# Antibody Fv designs against a Mesorhizobium MalT-like TPR protein

An isoleucine stood out at this site, a hydrophobic side chain near the end of a largely polar helix. The target was a MalT-like TPR region domain-containing protein from an unclassified Mesorhizobium, possibly a single domain of it. All structures and binding changes described here were computed, and none was measured.

Target sequence: MKGSSLFLLRRYSEAVGSYQKAGDQFFIHPFLAAAYAHLGETQKARAEVQEALIRKHDLTIRLISRLPFAHQVDLELFTSGFRKAGFPA

Starting Fv: VH: DVQLQESGPSLVKPSQTLSLTCSVTGDSITSRLWSWIRKFPGNRLEYMGYVSDSGSAYYNPSLKSRISITRDTSKNQYYLDLNSVTTEDTATYYCANLRLNYWGQGTLVTVSA VL: DIVLTQSPATLSVTPGNSVSLSCRASQSKDGVLHWYQQKSHESPRLLIKAASTLMSGIPSRFSGSGSGTDFTLSINSVETEDFGMYFCQQWLLHSQTFGGGTKLEIK

Co-folded model of the target and the binder:
């Protein structure tokens, strides 16, 4: 996904724009949350966490981390974002 | 457009069960999560709880022993039952979706002897 | 439990002037801060979600700001249709709390 490539380059504002273009897909909310969290947009990050939890009440960072990531170092940038956004562990 | 409308009695006696219906049009009740909210005299709002798309419900802890929120997907309706009411349950009751961006018109329920 | 304190309780303003309404949360937690308007004989209407995101169809004279525990709703050049009650809400999937409200009335 282009949004995740931008995210890994720490271009978080552009990543948000790219993720929003992806539409209503369930998994997009954790990625939006992480990007907003890295931007310091706390309220928007929390809102995306809540949107994800509406769809899957027991969603956690552990479950999100089961999505395919290319490398472990790529996973750390995302998981720090999920944690900052307020997902449960 | 989603539209919600409350219906039920406007007067309930103390110790009885307050029962309200929310009728939903413009969307299937299974496509969203649905809430009840009430506004007391003096303009204080209280979130009461919701029923999920699986039929499970979540309740405000202050009401947990007295409240039930259920649904009937064949009628496209969901319901509030509040047991053992007192005069302190006098309020305007609103149905709304979980995100609280679609609201019914509200219905005033008075609890009086 | 989170307590939301809104101030002032009543705000009198002449149409055309600008106002700011305050909402303070007792603690900063995972909750999302929303603002609602309720005019006489109407249902609440969501104005602003997530502190600063203006809902579709809401006039641009409304804006929201703040983070942490202090949040502000601003109305630039109040119009007569804006009078009524304003509530903040901390929204969380399994915990929603409303502030006590601010009544905006004509001076």
């Amino acid at each position: 996904m282009k949004g995740s490539s931008l995210f890994l380059l720490r271009r978080y504002s552009e990543a948000v724009g790219s993720y929003q273009k992806a539409g209503d897909q369930f998994f997009i909310h954790p990625f939006l949350a992480a990007a907003y969290a890295h931007l310091g947009e706390t309220q928007k990050a929390r809102a995306e966490v809540q949107e994800a939890l509406i769809r899957k009440h027991d969603l956690t960072i552990r479950l999100i981390s089961r999505l395919p990531f290319a490398h472990q170092v790529d996973l750390e940038l995302f998981t720090s974002g999920f944690r900052k956004a307020g997902f449960p562990a | 457009d989603v539209q919600l409308q409350e219906s039920g009695p406007s007067l309930v006696k103390p110790s009885q069960t307050l029962s309200l219906t929310c009728s939903v049009t413009g969307d299937s009740i299974t496509s969203r999560l649905w809430s009840w909210i009430r506004k007391f005299p003096g303009n204080r709002l209280e979130y009461m709880g919701y029923v999920s798309d699986s039929g499970s419900a979540y309740y405000n802890p202050s009401l947990k022993s007295r409240i039930s929120i259920t649904r009937d997907t064949s009628k496209n309706q969901y319901y509030l039952d509040l047991n053992s009411v007192t005069t302190e349950d006098t309020a305007t009751y609103y149905c709304a979706n979980l995100r609280l961006n679609y609201w019914g018109q509200g219905t005033l329920v008075t609890v009086s002897a | 439990d989170i307590v939301l304190t809104q101030s002032p309780a009543t705000l009198s303003v002449t149409p055309g002037n600008s106002v700011s309404l305050s909402c303070r949360a007792s603690q900063s937690k995972d909750g999302v801060l929303h603002w609602y308007q309720q005019k006489s004989h109407e249902s609440p209407r969501l104005l602003i979600k997530a502190a600063s995101t203006l809902m579709s169809g809401i006039p641009s004279r409304f804006s929201g700001s703040g983070s942490g525990t202090d949040f502000t709703l601003s109305i630039n050049s109040v119009e007569t249709e804006d009078f009524g009650m304003y509530f903040c809400q901390q929204w969380l999937l399994h915990s929603q709390t409303f502030g006590g409200g601010t009544k905006l009335e004509i001076k």

Numbering is sequential along each chain. Binder residues are marked HC (heavy chain) or LC (light chain), and unmarked residues belong to the target.

In the starting design, which was the first baseline, HC Leu98, HC Arg99, LC Trp91 and LC Leu93 surrounded that isoleucine, Ile54. HC Arg99 also formed a salt bridge with Glu51, while CDR-L1 hydrogen-bonded to Gln43 and Arg46, mostly through its backbone.

## LC V32I, L33F and L93V

With LC V32I, L33F and L93V, predicted binding dropped sharply. LC Ile32 kept the valine's packing on Arg46 and Ala47 and added Gln50, and LC Phe33 retained the backbone hydrogen bond to Gln43. The shorter LC Val93 rested on Gln50 and Ile54 but no longer reached Leu53. That lost hydrophobic contact may have mattered, although so modest a change hardly explained the size of the drop.

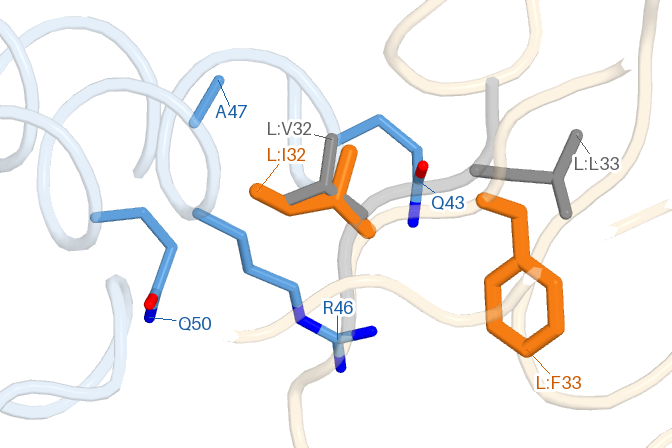
LC V32I and L33F beside Gln43, Arg46, Ala47 and Gln50, with old side chains gray, new ones orange and target residues blue. Only one of the repeated predictions is pictured each time, with dashes for its possible hydrogen bonds; the text goes by what most predictions agree on, which may be fewer bonds.

## HC R99S, LC G31F and LC S52D

If HC R99S, LC G31F and LC S52D were made, binding was likely to be far poorer. The mutant could not be placed reliably on the target. Serine could not replace the HC Arg99 salt bridge to Glu51, and phenylalanine added bulk where LC Gly31 bonded to Gln43 and Arg46. LC Ser52 had only grazed Lys44.

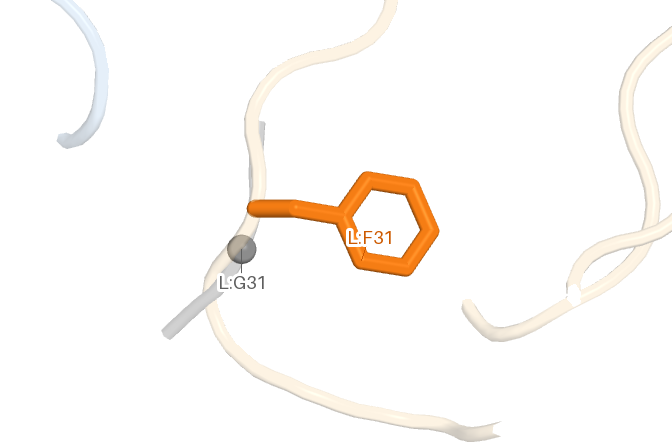
LC G31F, with no target residue near enough to be drawn.

## HC L98A, HC R99Y and LC G31T

HC L98A, HC R99Y and LC G31T together were strongly affinity-reducing in the prediction. HC Tyr99 hydrogen-bonded to Glu51 but lacked the arginine's charge and its packing on Ile54, which HC Ala98 scarcely reached. LC Thr31 preserved the backbone bonds. New contacts from HC Leu33 to Ile54, HC Tyr58 to His57 and LC Lys49 to Glu51 apparently did not compensate for the changes in CDR-H3.

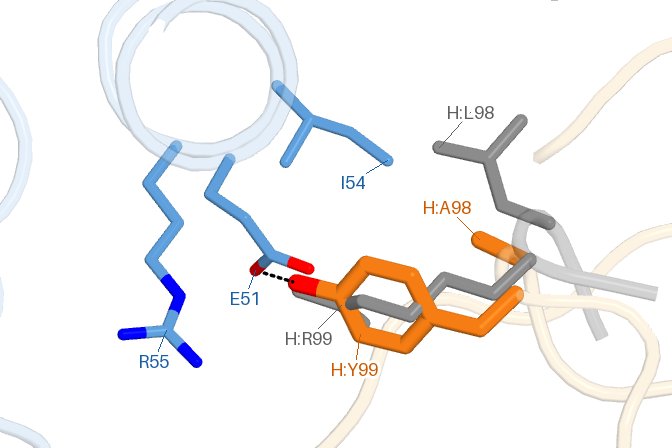
HC R99Y and L98A with Glu51, Ile54 and Arg55.

## HC L33N, HC D53Y and LC D30N

The mutant carrying HC L33N, HC D53Y and LC D30N was predicted to bind better, and it became the baseline. HC Asp53 had made no lasting contact, whereas HC Tyr53 lay against Arg55 and His57 and hydrogen-bonded to the His57 backbone. Tyrosine plausibly suited this polar loop by offering both a flat ring and a hydroxyl. HC Tyr50 gained a hydrogen bond to His57, and LC Leu93 now packed there too. Both asparagines remained marginal, like the residues they replaced, so HC D53Y was the likeliest contributor, though it was not tested alone.

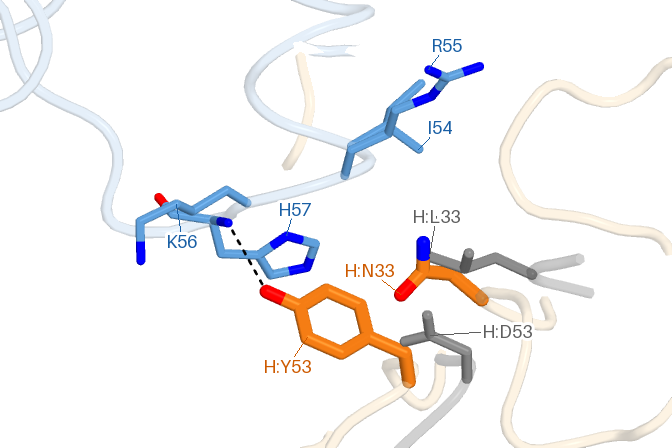
HC D53Y and L33N with Ile54, Arg55, Lys56 and His57.

## HC R99Y, LC V32M and LC H94Q

On trying HC R99Y, LC V32M and LC H94Q, modelled binding fell steeply, and no dependable pose emerged. HC Arg99 sat close to the like-charged Arg55, but any relief from removing it would have cost the Glu51 salt bridge. The longer LC Met32 may also have fitted poorly against Arg46 and Ala47. LC His94 had only brushed His57.

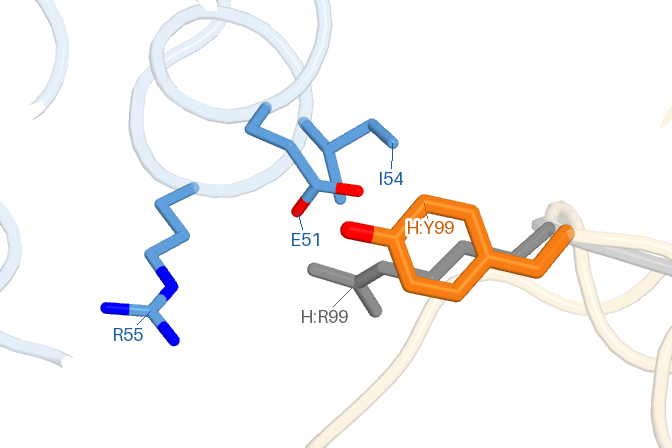
HC R99Y laid onto the baseline pose, with Glu51, Ile54 and Arg55.

## HC Y50L, HC Y58S and LC T53E

With HC Y50L, HC Y58S and LC T53E in place, binding was expected to be much weaker. The binder's position became uncertain. Leucine could not supply the HC Tyr50 hydrogen bond to His57, and serine lacked the ring that HC Tyr58 laid against it. These losses seemed a likelier cause than replacing LC Thr53, which had hardly met Lys44.

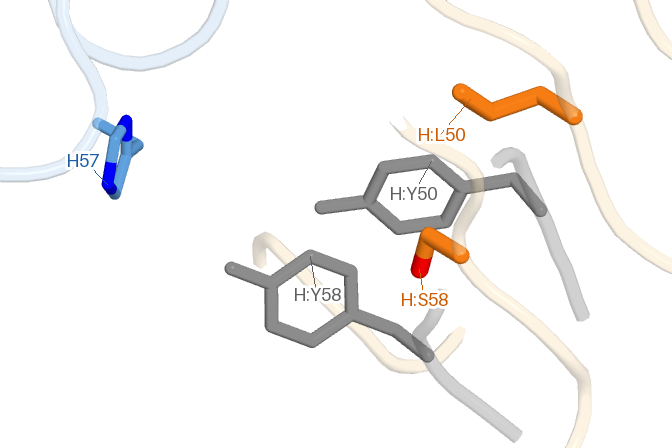
HC Y50L and Y58S around His57.

## LC N30R, L33V and L93F

The LC N30R, L33V and L93F mutant was computed to lose a great deal of affinity, and it had no trustworthy pose. LC Leu93 had fitted against Leu53, Ile54 and His57, where a rigid ring may have been awkward. LC Arg30 put a positive charge at a position bordering Arg46, and LC Val33 altered a residue whose backbone held Gln43.

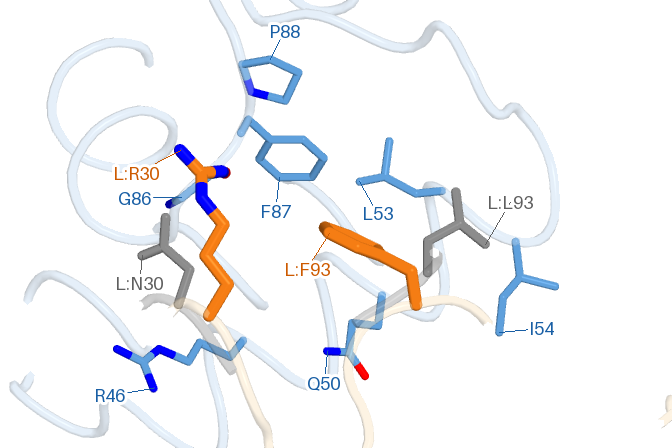
LC L93F and N30R with nearby target residues including Arg46, Gln50, Leu53 and Ile54.

## HC Y53D, LC G31A and LC A50Y

HC Y53D, LC G31A and LC A50Y greatly worsened predicted binding. Restoring HC Asp53 removed the tyrosine's contacts with Arg55 and His57, and the HC Tyr50 hydrogen bond also disappeared. LC Ala31 kept its backbone bonds, while LC Tyr50 spread beyond Gln43 to Lys44 and Ala47. The light chain picked up contacts with Gln50 and Glu51, but LC Ser28 released Arg46 and HC Arg99 left Ile54. The result was consistent with a useful role for HC Tyr53, without isolating it.

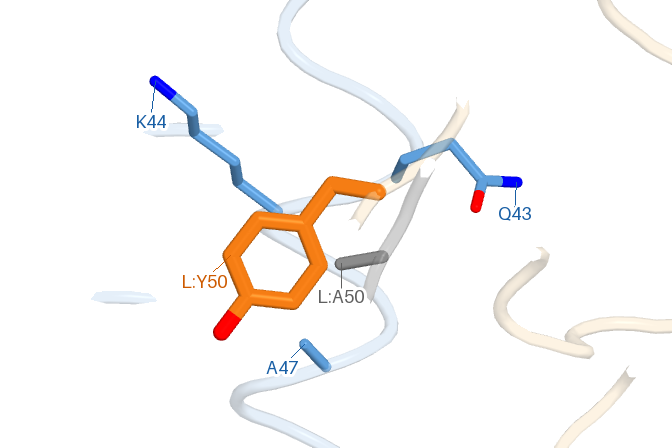
LC A50Y with Gln43, Lys44 and Ala47.

## LC N30F, G31N and V32Q

When LC N30F, G31N and V32Q were tried, predicted binding declined heavily, with no credible placement on the target. Rewriting consecutive CDR-L1 residues may have disturbed the backbone that bonded to Gln43 and Arg46. Glutamine also brought a longer, polar side chain to the spot where LC Val32 had packed against Arg46 and the small Ala47.

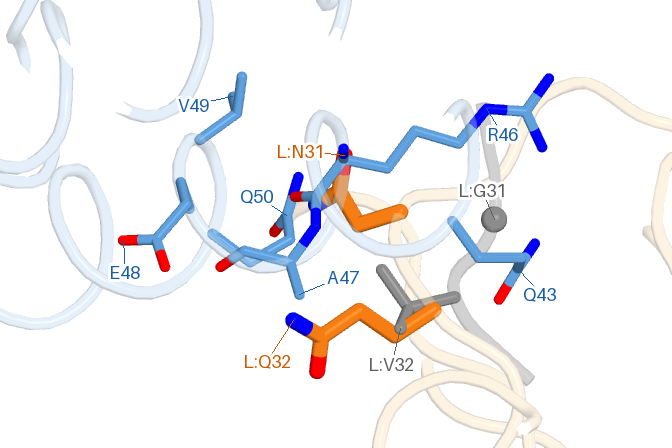
LC V32Q and G31N laid onto the baseline pose, along the target helix from Gln43 to Gln50.

## HC N33D, HC L98I and LC K29I

Given HC N33D, HC L98I and LC K29I, binding was likely to be far worse. No reliable complex was obtained, and the old contacts did not explain why. In the baseline, HC Asn33 only skimmed Ile54 and His57, HC Leu98 only skimmed Ile54, and LC Lys29 made no persistent contact. A new charge beside the hydrophobic Ile54 was one possible cause.

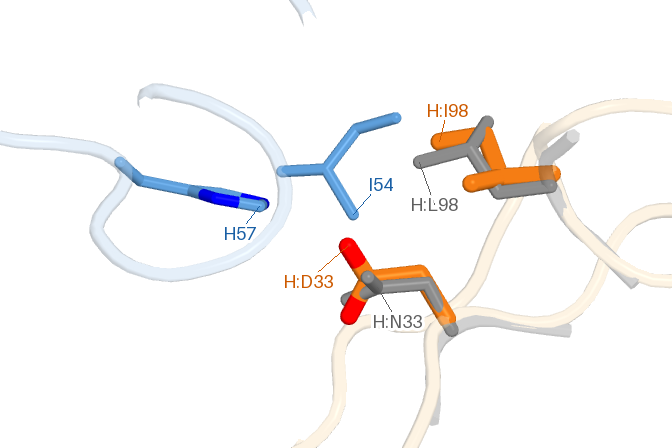
HC N33D and L98I laid onto the baseline pose, with Ile54 and His57.

## HC S52N, LC L92T and LC L93K

In the modelled complex, HC S52N, LC L92T and LC L93K lowered affinity substantially. LC Lys93 lost the leucine's packing on Leu53, Ile54 and His57, along with its backbone bond to Gln50, suggesting that a charged side chain suited this hydrophobic patch poorly. HC Asn52 gave up the serine's faint contact with His57, and the HC Tyr50 hydrogen bond was lost. LC Thr92 stayed peripheral.

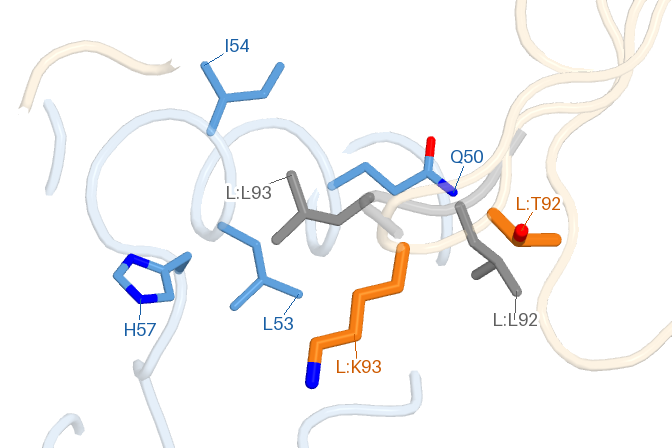
LC L93K and L92T with Gln50, Leu53, Ile54 and His57.

## HC S52L, LC N30Y and LC A51Y

The combination of HC S52L, LC N30Y and LC A51Y was predicted to weaken binding greatly. HC Leu52 gained packing on His57, and LC Tyr51 met Gln43 as alanine had, but LC Tyr30 found no steady partner. LC Ser28 and LC Gly31 lost their hydrogen bonds to Arg46, and LC Gly31 also released Gln43. The bulky rings probably displaced CDR-L1, despite new contacts from LC Val32 to Gln50 and LC Gly66 to Gln43.

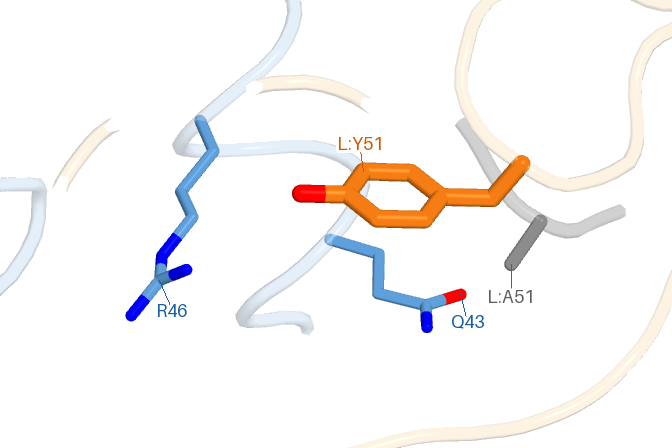
LC A51Y with Gln43 and Arg46.

## LC S28R, N30R and H94P

After LC S28R, N30R and H94P, computed binding dropped a long way. None of the new residues held a contact with the target. The LC Ser28 hydrogen bond to Arg46 was gone, and the added arginines may have been repelled by that residue. LC Leu93 also slipped off His57, perhaps because the adjacent proline reshaped CDR-L3.

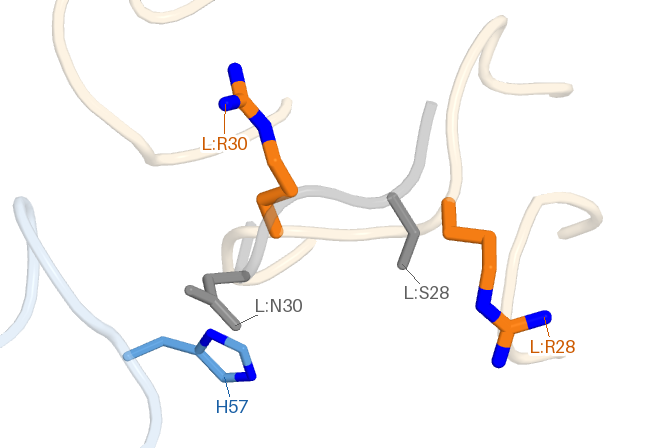
LC N30R and S28R with His57, showing the old binder laid onto the new pose.

## HC L98I, LC W91F and LC L92E

If HC L98I, LC W91F and LC L92E were made, binding was expected to be better, and this mutant became the baseline. HC Ile98 packed on Ile54, which the leucine had been only grazing. The smaller LC Phe91 retained the tryptophan's contacts with Gln50 and Ile54, and LC Glu92 remained at the edge of Gln50. HC Ser52 settled against His57, and LC Lys29 regained a backbone bond to Arg46 seen in the starting design. A closer fit around Ile54 was a plausible reason, but HC L98I had also appeared in a much poorer mutant, so its benefit, if any, depended on context.

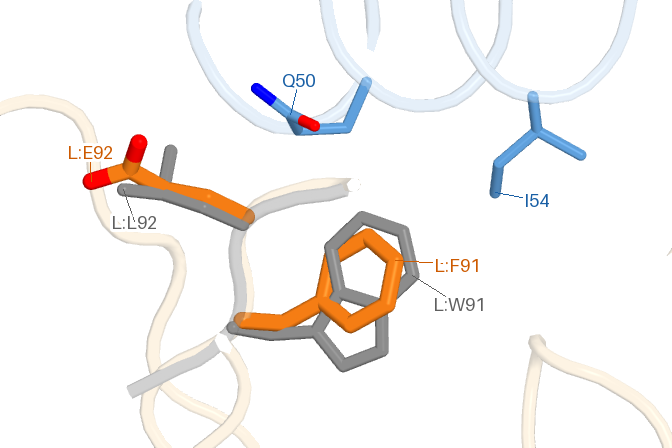
LC W91F and L92E with Gln50 and Ile54.

## HC R32E, HC S56G and LC G31K

HC R32E, HC S56G and LC G31K were roughly affinity-neutral in the prediction and were not carried forward. Neither HC position engaged the target before or after. LC Lys31 kept the backbone bonds to Gln43 and Arg46, so glycine was evidently not essential there. A backbone bond to Arg46 shifted from LC Lys29 to LC Ser28, while HC Ser52 and HC Tyr58 stopped packing on His57.

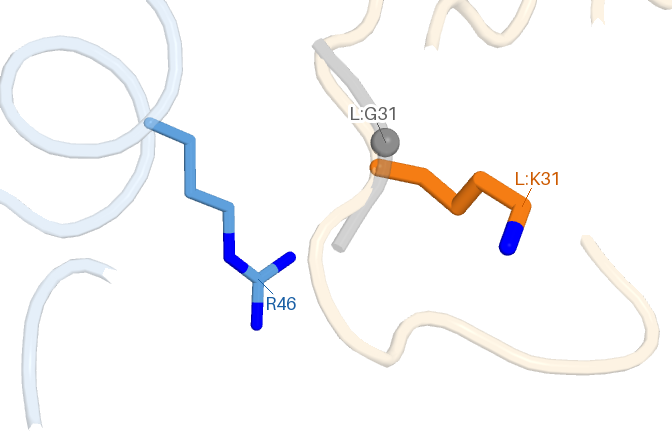
LC G31K beside Arg46.

## The final design

The best design carried HC L33N, D53Y and L98I with LC D30N, W91F and L92E. It was predicted to bind far better than the start, with moderate confidence in the interface. In this complex, HC Asn33 also hydrogen-bonded to His57 and the Ile54 backbone.

Final Fv: VH: DVQLQESGPSLVKPSQTLSLTCSVTGDSITSRNWSWIRKFPGNRLEYMGYVSYSGSAYYNPSLKSRISITRDTSKNQYYLDLNSVTTEDTATYYCANIRLNYWGQGTLVTVSA VL: DIVLTQSPATLSVTPGNSVSLSCRASQSKNGVLHWYQQKSHESPRLLIKAASTLMSGIPSRFSGSGSGTDFTLSINSVETEDFGMYFCQQFELHSQTFGGGTKLEIK

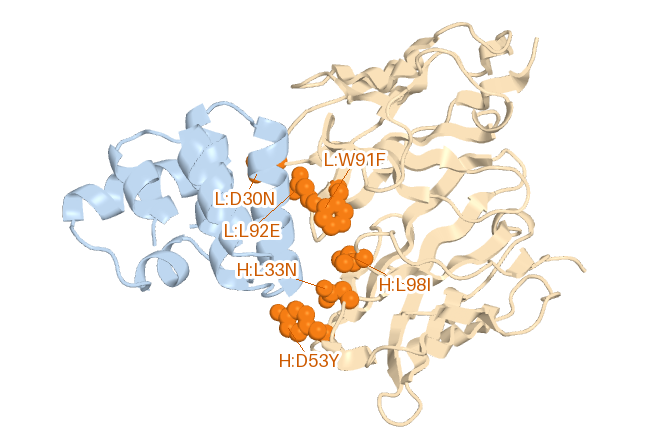
The whole final complex, with the target pale blue, the binder pale orange and side chains that differ from the start as orange spheres.

## What the target wanted from a binder

Every mutant combined several mutations, so preferences at single positions remained inferences. Around Ile54 and Leu53, the predictions favored hydrophobic packing from HC Ile98, LC Phe91 and LC Leu93, with HC Arg99 supplying a positive charge for Glu51. Around His57, they favored rings and hydrogen-bonding groups: tyrosines at HC 50, 53 and 58, supported by HC Asn33.

At Gln43 and Arg46, they favored an undisturbed CDR-L1 backbone, with LC Ser28 as a hydrogen-bond partner and compact side chains at LC Val32, Ala50 and Ala51. LC 31 bonded through its backbone and could accept lysine.

The changes to avoid were those seen only in mutants with much poorer predicted binding: replacing HC Arg99, LC Leu93 or LC Val32, removing the CDR-H2 tyrosines, placing arginine at LC 28 or 30, and adding aromatic bulk at LC 30, 31, 33, 50 or 51.